# Shaping a nanobody against phospholipase D

The target is a phospholipase D from Chloroflexia, or possibly one domain of it. Its binding site spans several strands and neighbouring helices and loops, mixing aromatic, aliphatic and charged side chains.

Target sequence: MTVGVLTLLIAQAQREIVIAAPFLQADQGLSRPPLSDALEAALVRGVHIYIASTGAALQTIKISSKSEHYRAQIHLYQPQTNIDDAHRLGSHAKFCIADGEQAYIGSANLTRPGLGEHLELGVLVEGALAQQVQSFWKHLLDIGFFVPVN

Starting nanobody (VHH): QVQLVESGGGPVEAGGSLRLSCAASGRTRIILLMAWFRQAPGKEREFLSVLFRNSDEASIADSVKGRFTMSRDPAKITVYLQMNGLKPEDTAVYYCAAARWGRSPTGSDEDDYKDWGQGTQVTVSS

Predicted starting complex, target first:
């Protein structure tokens, strides 16, 4: 479900994609089809990709085998300080923004320790609501919560 | 807060060269891209060039391509604008700017830039 929504947002983007996804895994995340294919196609279109995650998760990301050709378009961000705040934000903040016009906002995991299940709820928004998500992302960059690492 | 300080401006004869410098200080870790703009008397500010943090190649505006080049130091906190073949129409105040996030694929939208230097005057005499 989440992969399908992200793939759609990436495929529709013409200028920029923002992905805040603190628990990116190479096997289950941006490094495998269909997401990796969509990201590569976006790079070919000239789209700028912004990825905010933990330093560990960023090390496992392979967006494209040709990522050196597109390195000016790929922007990696990690939390600046306080590992505990980064983990808390990472546990609660999943969003993707396409062109500042469409956004996906994920909820925190609804799974509690000991239940053995993982549920994830999210919403897809457009227009003014998507612009509010964009403003939140811009605010996080302005206050230095996320800083570039590449 | 990010502070930007330009230097290297001044008078120069037509056909001459100048190298401008812009040093960033303060919270430079949040800078994604740095750019040069200029503003001639009575005109709107003009984009000249931009360099993204993660790129070794600058984008240069068509109006100055072939004459101006942009570079940076290895620490990525100082950028340079090398201006060759200067003409009287290059007379302007030259500004350095920094942005934390860019909406434009080319980085040419001045509204993306939150931090600006004071400017340095370049005067090209005929």

All structures and binding effects here are computed, and none is measured. Numbering runs sequentially along each chain, following no antibody scheme. Each step mutates the baseline, the best binder so far, in its binding loops (CDRs).

## Step 1

Q: Would leucine in place of Arg29 and asparagine in place of Leu32 be a gain or a loss for binding?

A: A predicted loss. In CDR1, position 29 only grazes the target either way. Leu32 rests against target Tyr50 and His75, whereas asparagine shifts to Tyr77 and Pro148. Its hydrogen bond to Tyr77 may not repay the lost nonpolar fit.

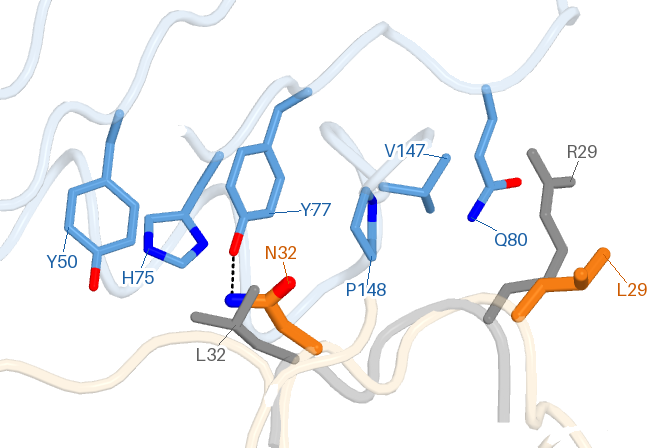
Asn32 and Leu29 near target Tyr50, His75 and Pro148, with old side chains gray, new ones orange and target residues blue. Each close-up shows one of several predicted models, with close polar atoms joined by dashes; some don't hold up in repeat predictions, and the text doesn't count them.

## Step 2

Q: Would you expect phenylalanine in place of Leu32 and tryptophan in place of Arg53 to loosen the binder's hold?

A: Yes, the modelled hold loosens greatly. Leu32 meets target Tyr50 and His75, and CDR2's Arg53 meets target Pro148. The larger rings may not fit, but the variant cannot be placed reliably.

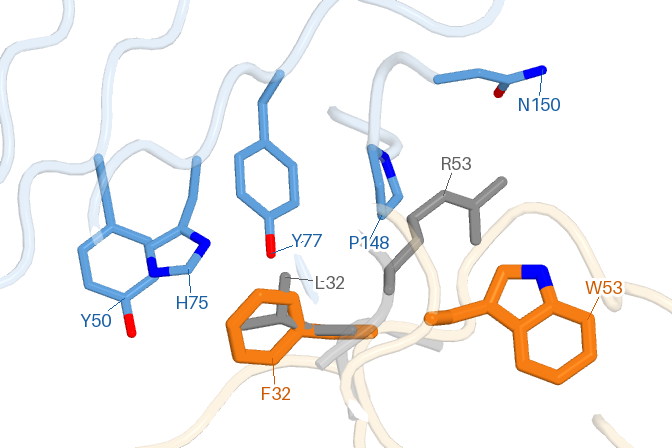
Phe32 and Trp53 with target Tyr50, His75 and Pro148.

## Step 3

Q: With proline in place of Ile31 and glycine in place of Arg100, does the nanobody bind less or more avidly?

A: Far less avidly, by prediction. Ile31 skims target Pro148, while CDR3's Arg100 hydrogen-bonds to target Tyr77 and Asp142. No clear arrangement emerges. Rigid proline and flexible glycine could each disturb a loop.

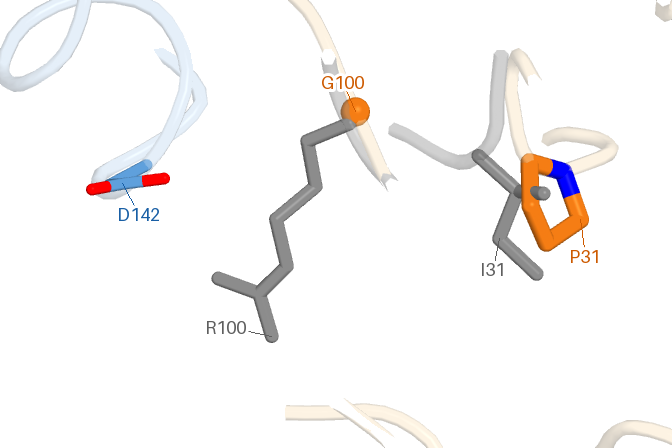
Gly100 and Pro31 overlaid on the baseline pose, with target Asp142.

## Step 4

Q: Would glutamate in place of Arg29 and glycine in place of Asn54 be a gain or a loss?

A: A computed loss. Asn54 hydrogen-bonds to target His75 and the backbone of Arg71 and Ile74. Glycine lacks that amide side chain, a plausible cost, though the variant's placement is uncertain.

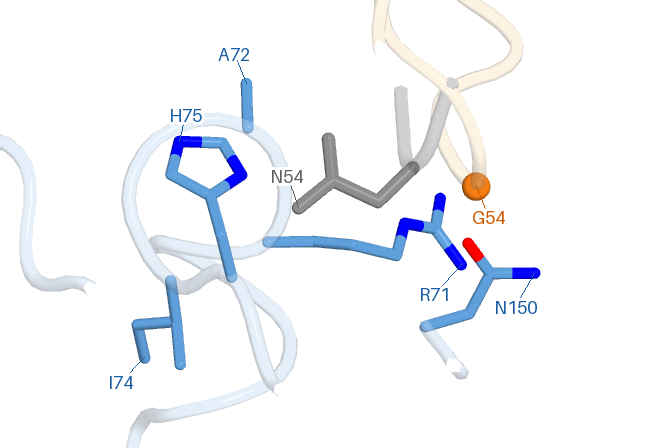
Gly54 with target Arg71, Ile74 and His75.

## Step 5

Q: Would you expect arginine in place of Pro105 and phenylalanine in place of Gly107 to loosen the hold?

A: No, the predicted hold tightens. In CDR3, Arg105 keeps proline's backbone hydrogen bond to target His48 and also bonds to the target backbone at Gln14 and Arg45. Phe107 lies against His48, where glycine had no lasting contact. Either longer side chain could be responsible, and both enter the baseline.

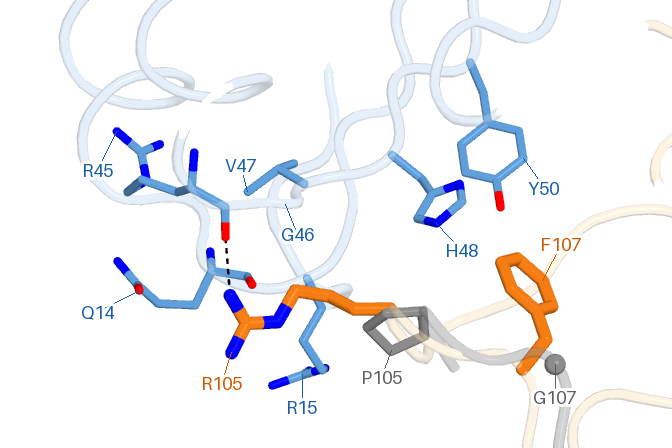
Arg105 and Phe107 with target Gln14, Arg45 and His48.

## Step 6

Q: With methionine in place of Ser55 and lysine in place of Trp101, is binding less or more avid?

A: Much less avid in the model. Ser55 hardly meets the target, but Trp101 nestles among target Tyr50, Trp137, Lys138 and Leu141. A charged chain probably replaces that broad ring poorly, although no dependable structure results.

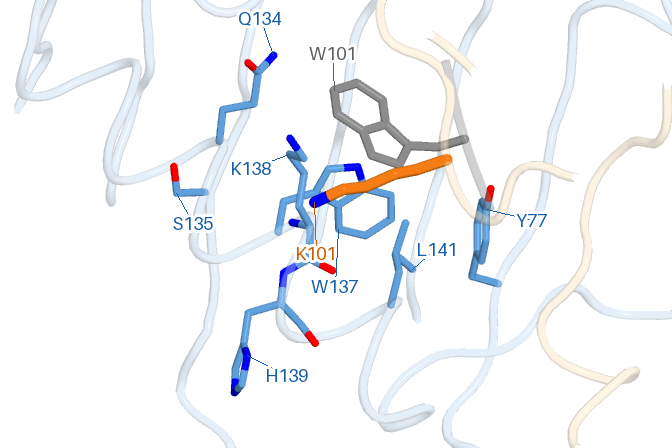
Lys101 overlaid on the baseline pose, with target Trp137, Lys138 and Leu141.

## Step 7

Q: Would serine in place of Ile30 and glutamate in place of Asp56 be a gain or a loss?

A: A predicted gain. Ser30 retains only part of isoleucine's faint contact, at target Val147 and Pro148, and Glu56 gives up a light touch on target Arg71. These contacts do not explain the gain. Both mutations join the baseline.

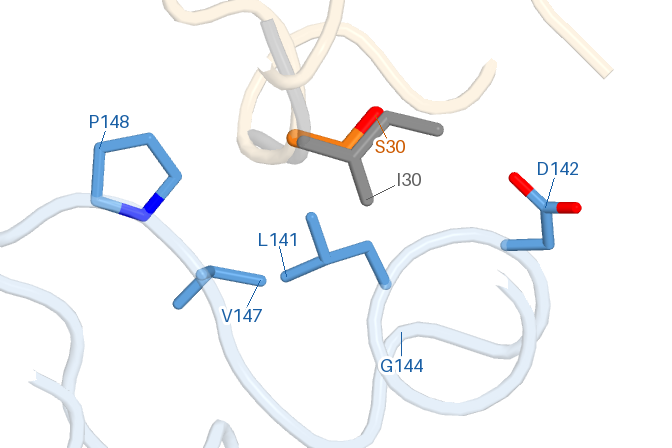
Ser30 with target Leu141, Val147 and Pro148.

## Step 8

Q: Would you expect tyrosine in place of Arg29 and arginine in place of Leu32 to loosen the hold?

A: Yes, sharply, by prediction. Arg29 now hydrogen-bonds to the backbone of target Pro148, and Leu32 touches target His75 and Pro148. The new geometry is unresolved, but losing that bond or burying a charge could hurt.

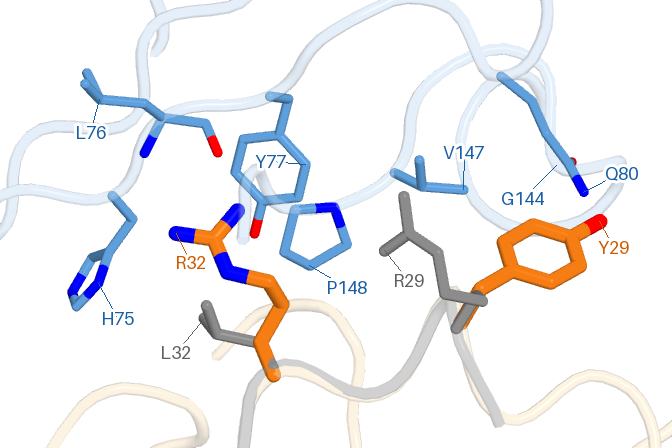
Arg32 and Tyr29 overlaid on the baseline pose, with target His75 and Pro148.

## Step 9

Q: With histidine in place of Arg29, tryptophan in place of Asn54 and leucine in place of Phe107, is binding less or more avid?

A: Far less avid, as computed. The original residues respectively engage target Pro148, the Arg71 and Ile74 backbone, and His48. With all three changed and no trustworthy placement, the cause stays open.

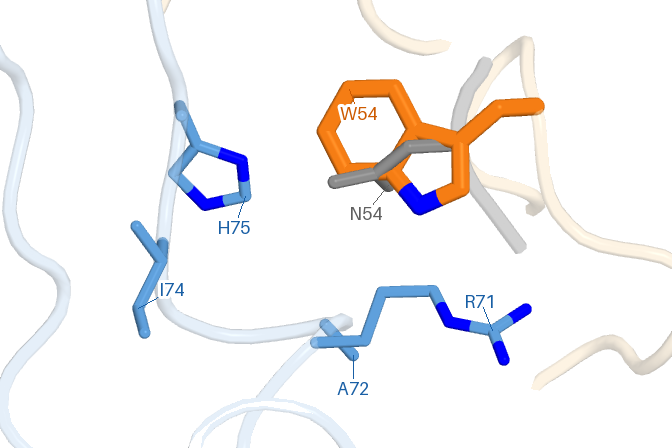
Trp54 overlaid on the baseline pose, with target Arg71 and Ile74.

## Step 10

Q: Would tryptophan in place of Arg29, with asparagine in place of both Phe52 and Arg103, be a gain or a loss?

A: A large predicted loss. Trp29 trades a hydrogen bond to target Pro148 for packing. Position 52 leaves target His48 and His75 for Ala72, and position 103 loses its backbone bond to target Arg15 and most contact with Glu16. Removing the ring from the histidines may contribute.

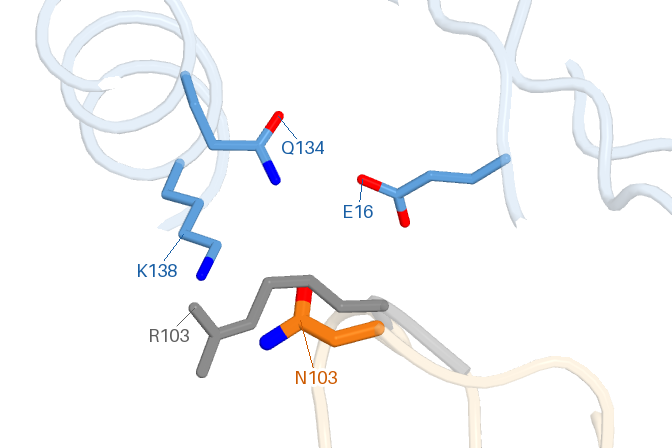
Asn103 with target Glu16, Gln134 and Lys138.

## Step 11

Q: Would you expect leucine in place of Arg100, alanine in place of Gly102 and asparagine in place of Lys114 to loosen the hold?

A: Yes, the computed hold is far looser. The backbones of Arg100 and Gly102 bond to target Tyr77 and Tyr50, and Lys114 forms a salt bridge with target Asp142. Lost charge or a crowded loop might matter, but the variant's position is unclear.

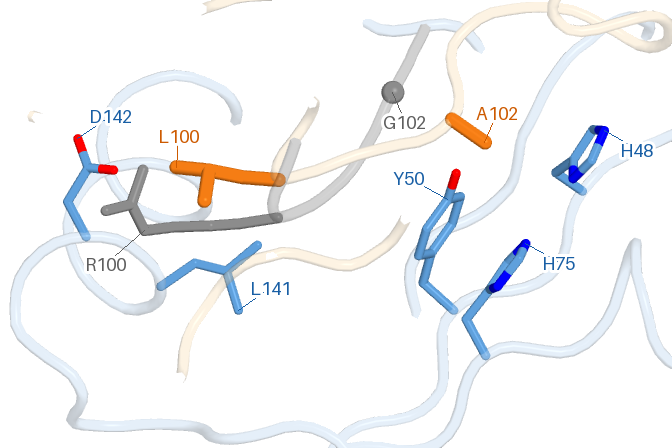
Leu100 and Ala102 with target Tyr50, Leu141 and Asp142.

## Step 12

Q: With isoleucine in place of Leu32 and leucine in place of Ser104, is binding less or more avid?

A: Much less avid, by prediction. Leu32 sits against target His75 and Pro148, while Ser104 brushes target His48. Without a reliable structure, altered branching and added bulk are only possible explanations.

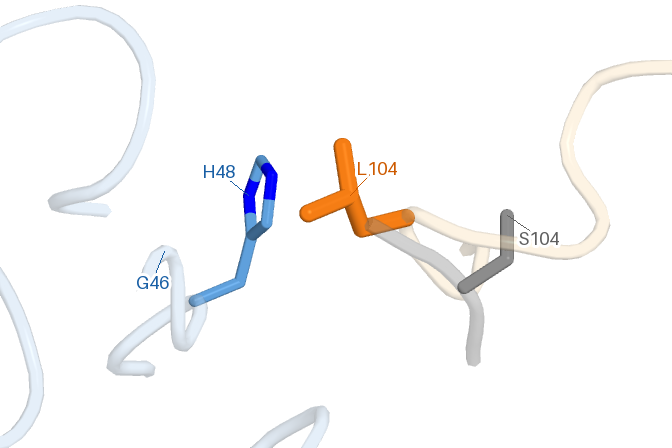
Leu104 with target Gly46 and His48.

## Step 13

Q: Would leucine in place of Trp101 and histidine in place of Lys114 be a gain or a loss?

A: A heavy modelled loss. Leucine offers less surface to target Tyr50, Trp137 and Leu141, and mostly neutral histidine is unlikely to keep the salt bridge to target Asp142. Both are inferences, since the new contacts are uncertain.

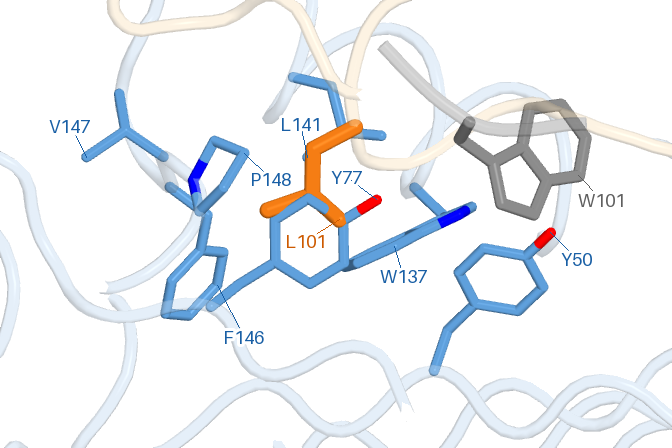
Leu101 overlaid on the baseline pose, with target Tyr50, Trp137 and Leu141.

## Step 14

Q: Would you expect tyrosine in place of both Phe52 and Trp101, with glycine in place of Phe107, to loosen the hold?

A: Yes, greatly, in the model. Tyr52 keeps target His48 and His75, while Tyr101 stays well packed and adds hydrogen bonds to target Glu16 and Gln134. Gly107, however, loses His48, and binder Arg27 loses its bonds to the target backbone. The added bonds apparently cannot compensate.

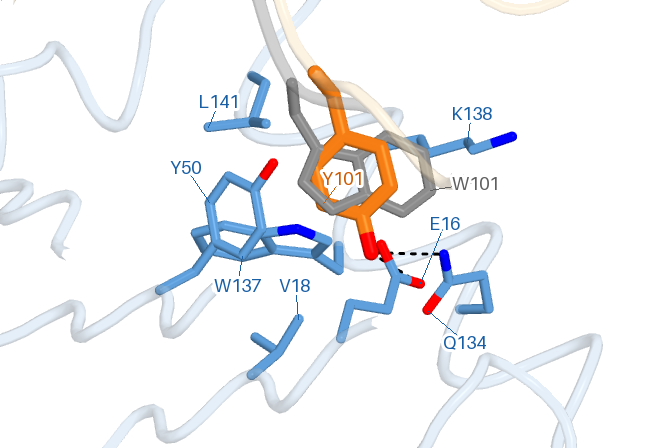
Tyr101 with target Glu16, Tyr50 and Gln134.

## Step 15

Q: With aspartate in place of Ser30 and lysine in place of Arg103, is binding less or more avid?

A: Far less avid, as predicted. Ser30 is peripheral, and Arg103 contacts target Arg15 and Glu16. Lysine preserves the charge, yet no convincing complex emerges. The contacts leave this unexplained.

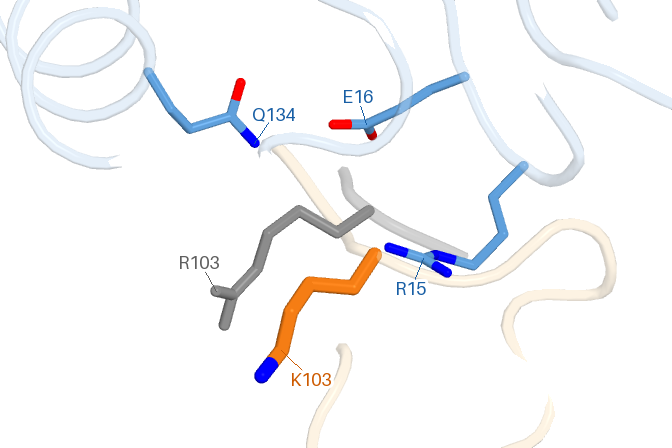
Lys103 with target Arg15, Glu16 and Gln134.

## Step 16

Q: Would proline in place of Arg103, lysine in place of Arg105 and arginine in place of Lys114 be a gain or a loss?

A: A computed gain. Pro103 largely withdraws from the target. Lys105 exchanges hydrogen bonds for a salt bridge with target Glu101, despite the like charge of target Arg15 nearby. Arg114 keeps the bridge to target Asp142 and adds packing. Better charge pairing may help, though no mutation is isolated. All three are kept.

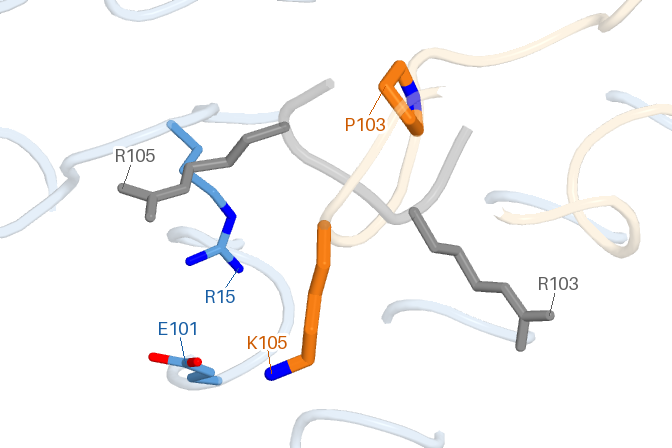
Lys105 and Pro103 with target Arg15 and Glu101, the old binder overlaid on the new pose.

## What this target wants

The best design comes from step 16 and carries Ser30, Glu56, Pro103, Lys105, Phe107 and Arg114. It is predicted to bind far better than the start, with a confidently modelled interface.

Final sequence: QVQLVESGGGPVEAGGSLRLSCAASGRTRSILLMAWFRQAPGKEREFLSVLFRNSEEASIADSVKGRFTMSRDPAKITVYLQMNGLKPEDTAVYYCAAARWGPSKTFSDEDDYRDWGQGTQVTVSS

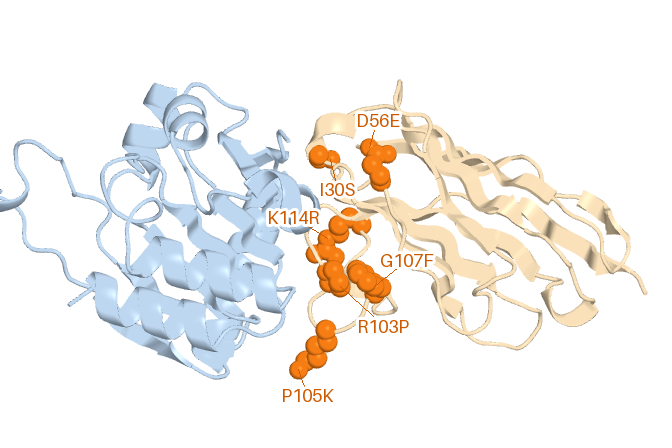
The final complex, target pale blue and binder pale orange, with side chains that differ from the start as orange spheres.

The predictions favor a nonpolar core on the binder: Leu32 against target Tyr50 and His75, Phe52 against target His48 and His75, and Trp101 against target Lys138 and Leu141. Beside it, they favor Asn54's small amide for bonding to the target backbone. Positive side chains suit the target's acids, with binder Arg100 and Arg114 at Asp142 and binder Lys105 at Glu101. Phe107 also appears worth keeping, although its packing on target His48 is not evident in the final model.

The predictions disfavor variants that reshape binder Leu32, shrink Trp101, replace Phe52 or Asn54, or remove the charge at 100 or 114. Every step combines mutations, so each single-position preference remains an inference.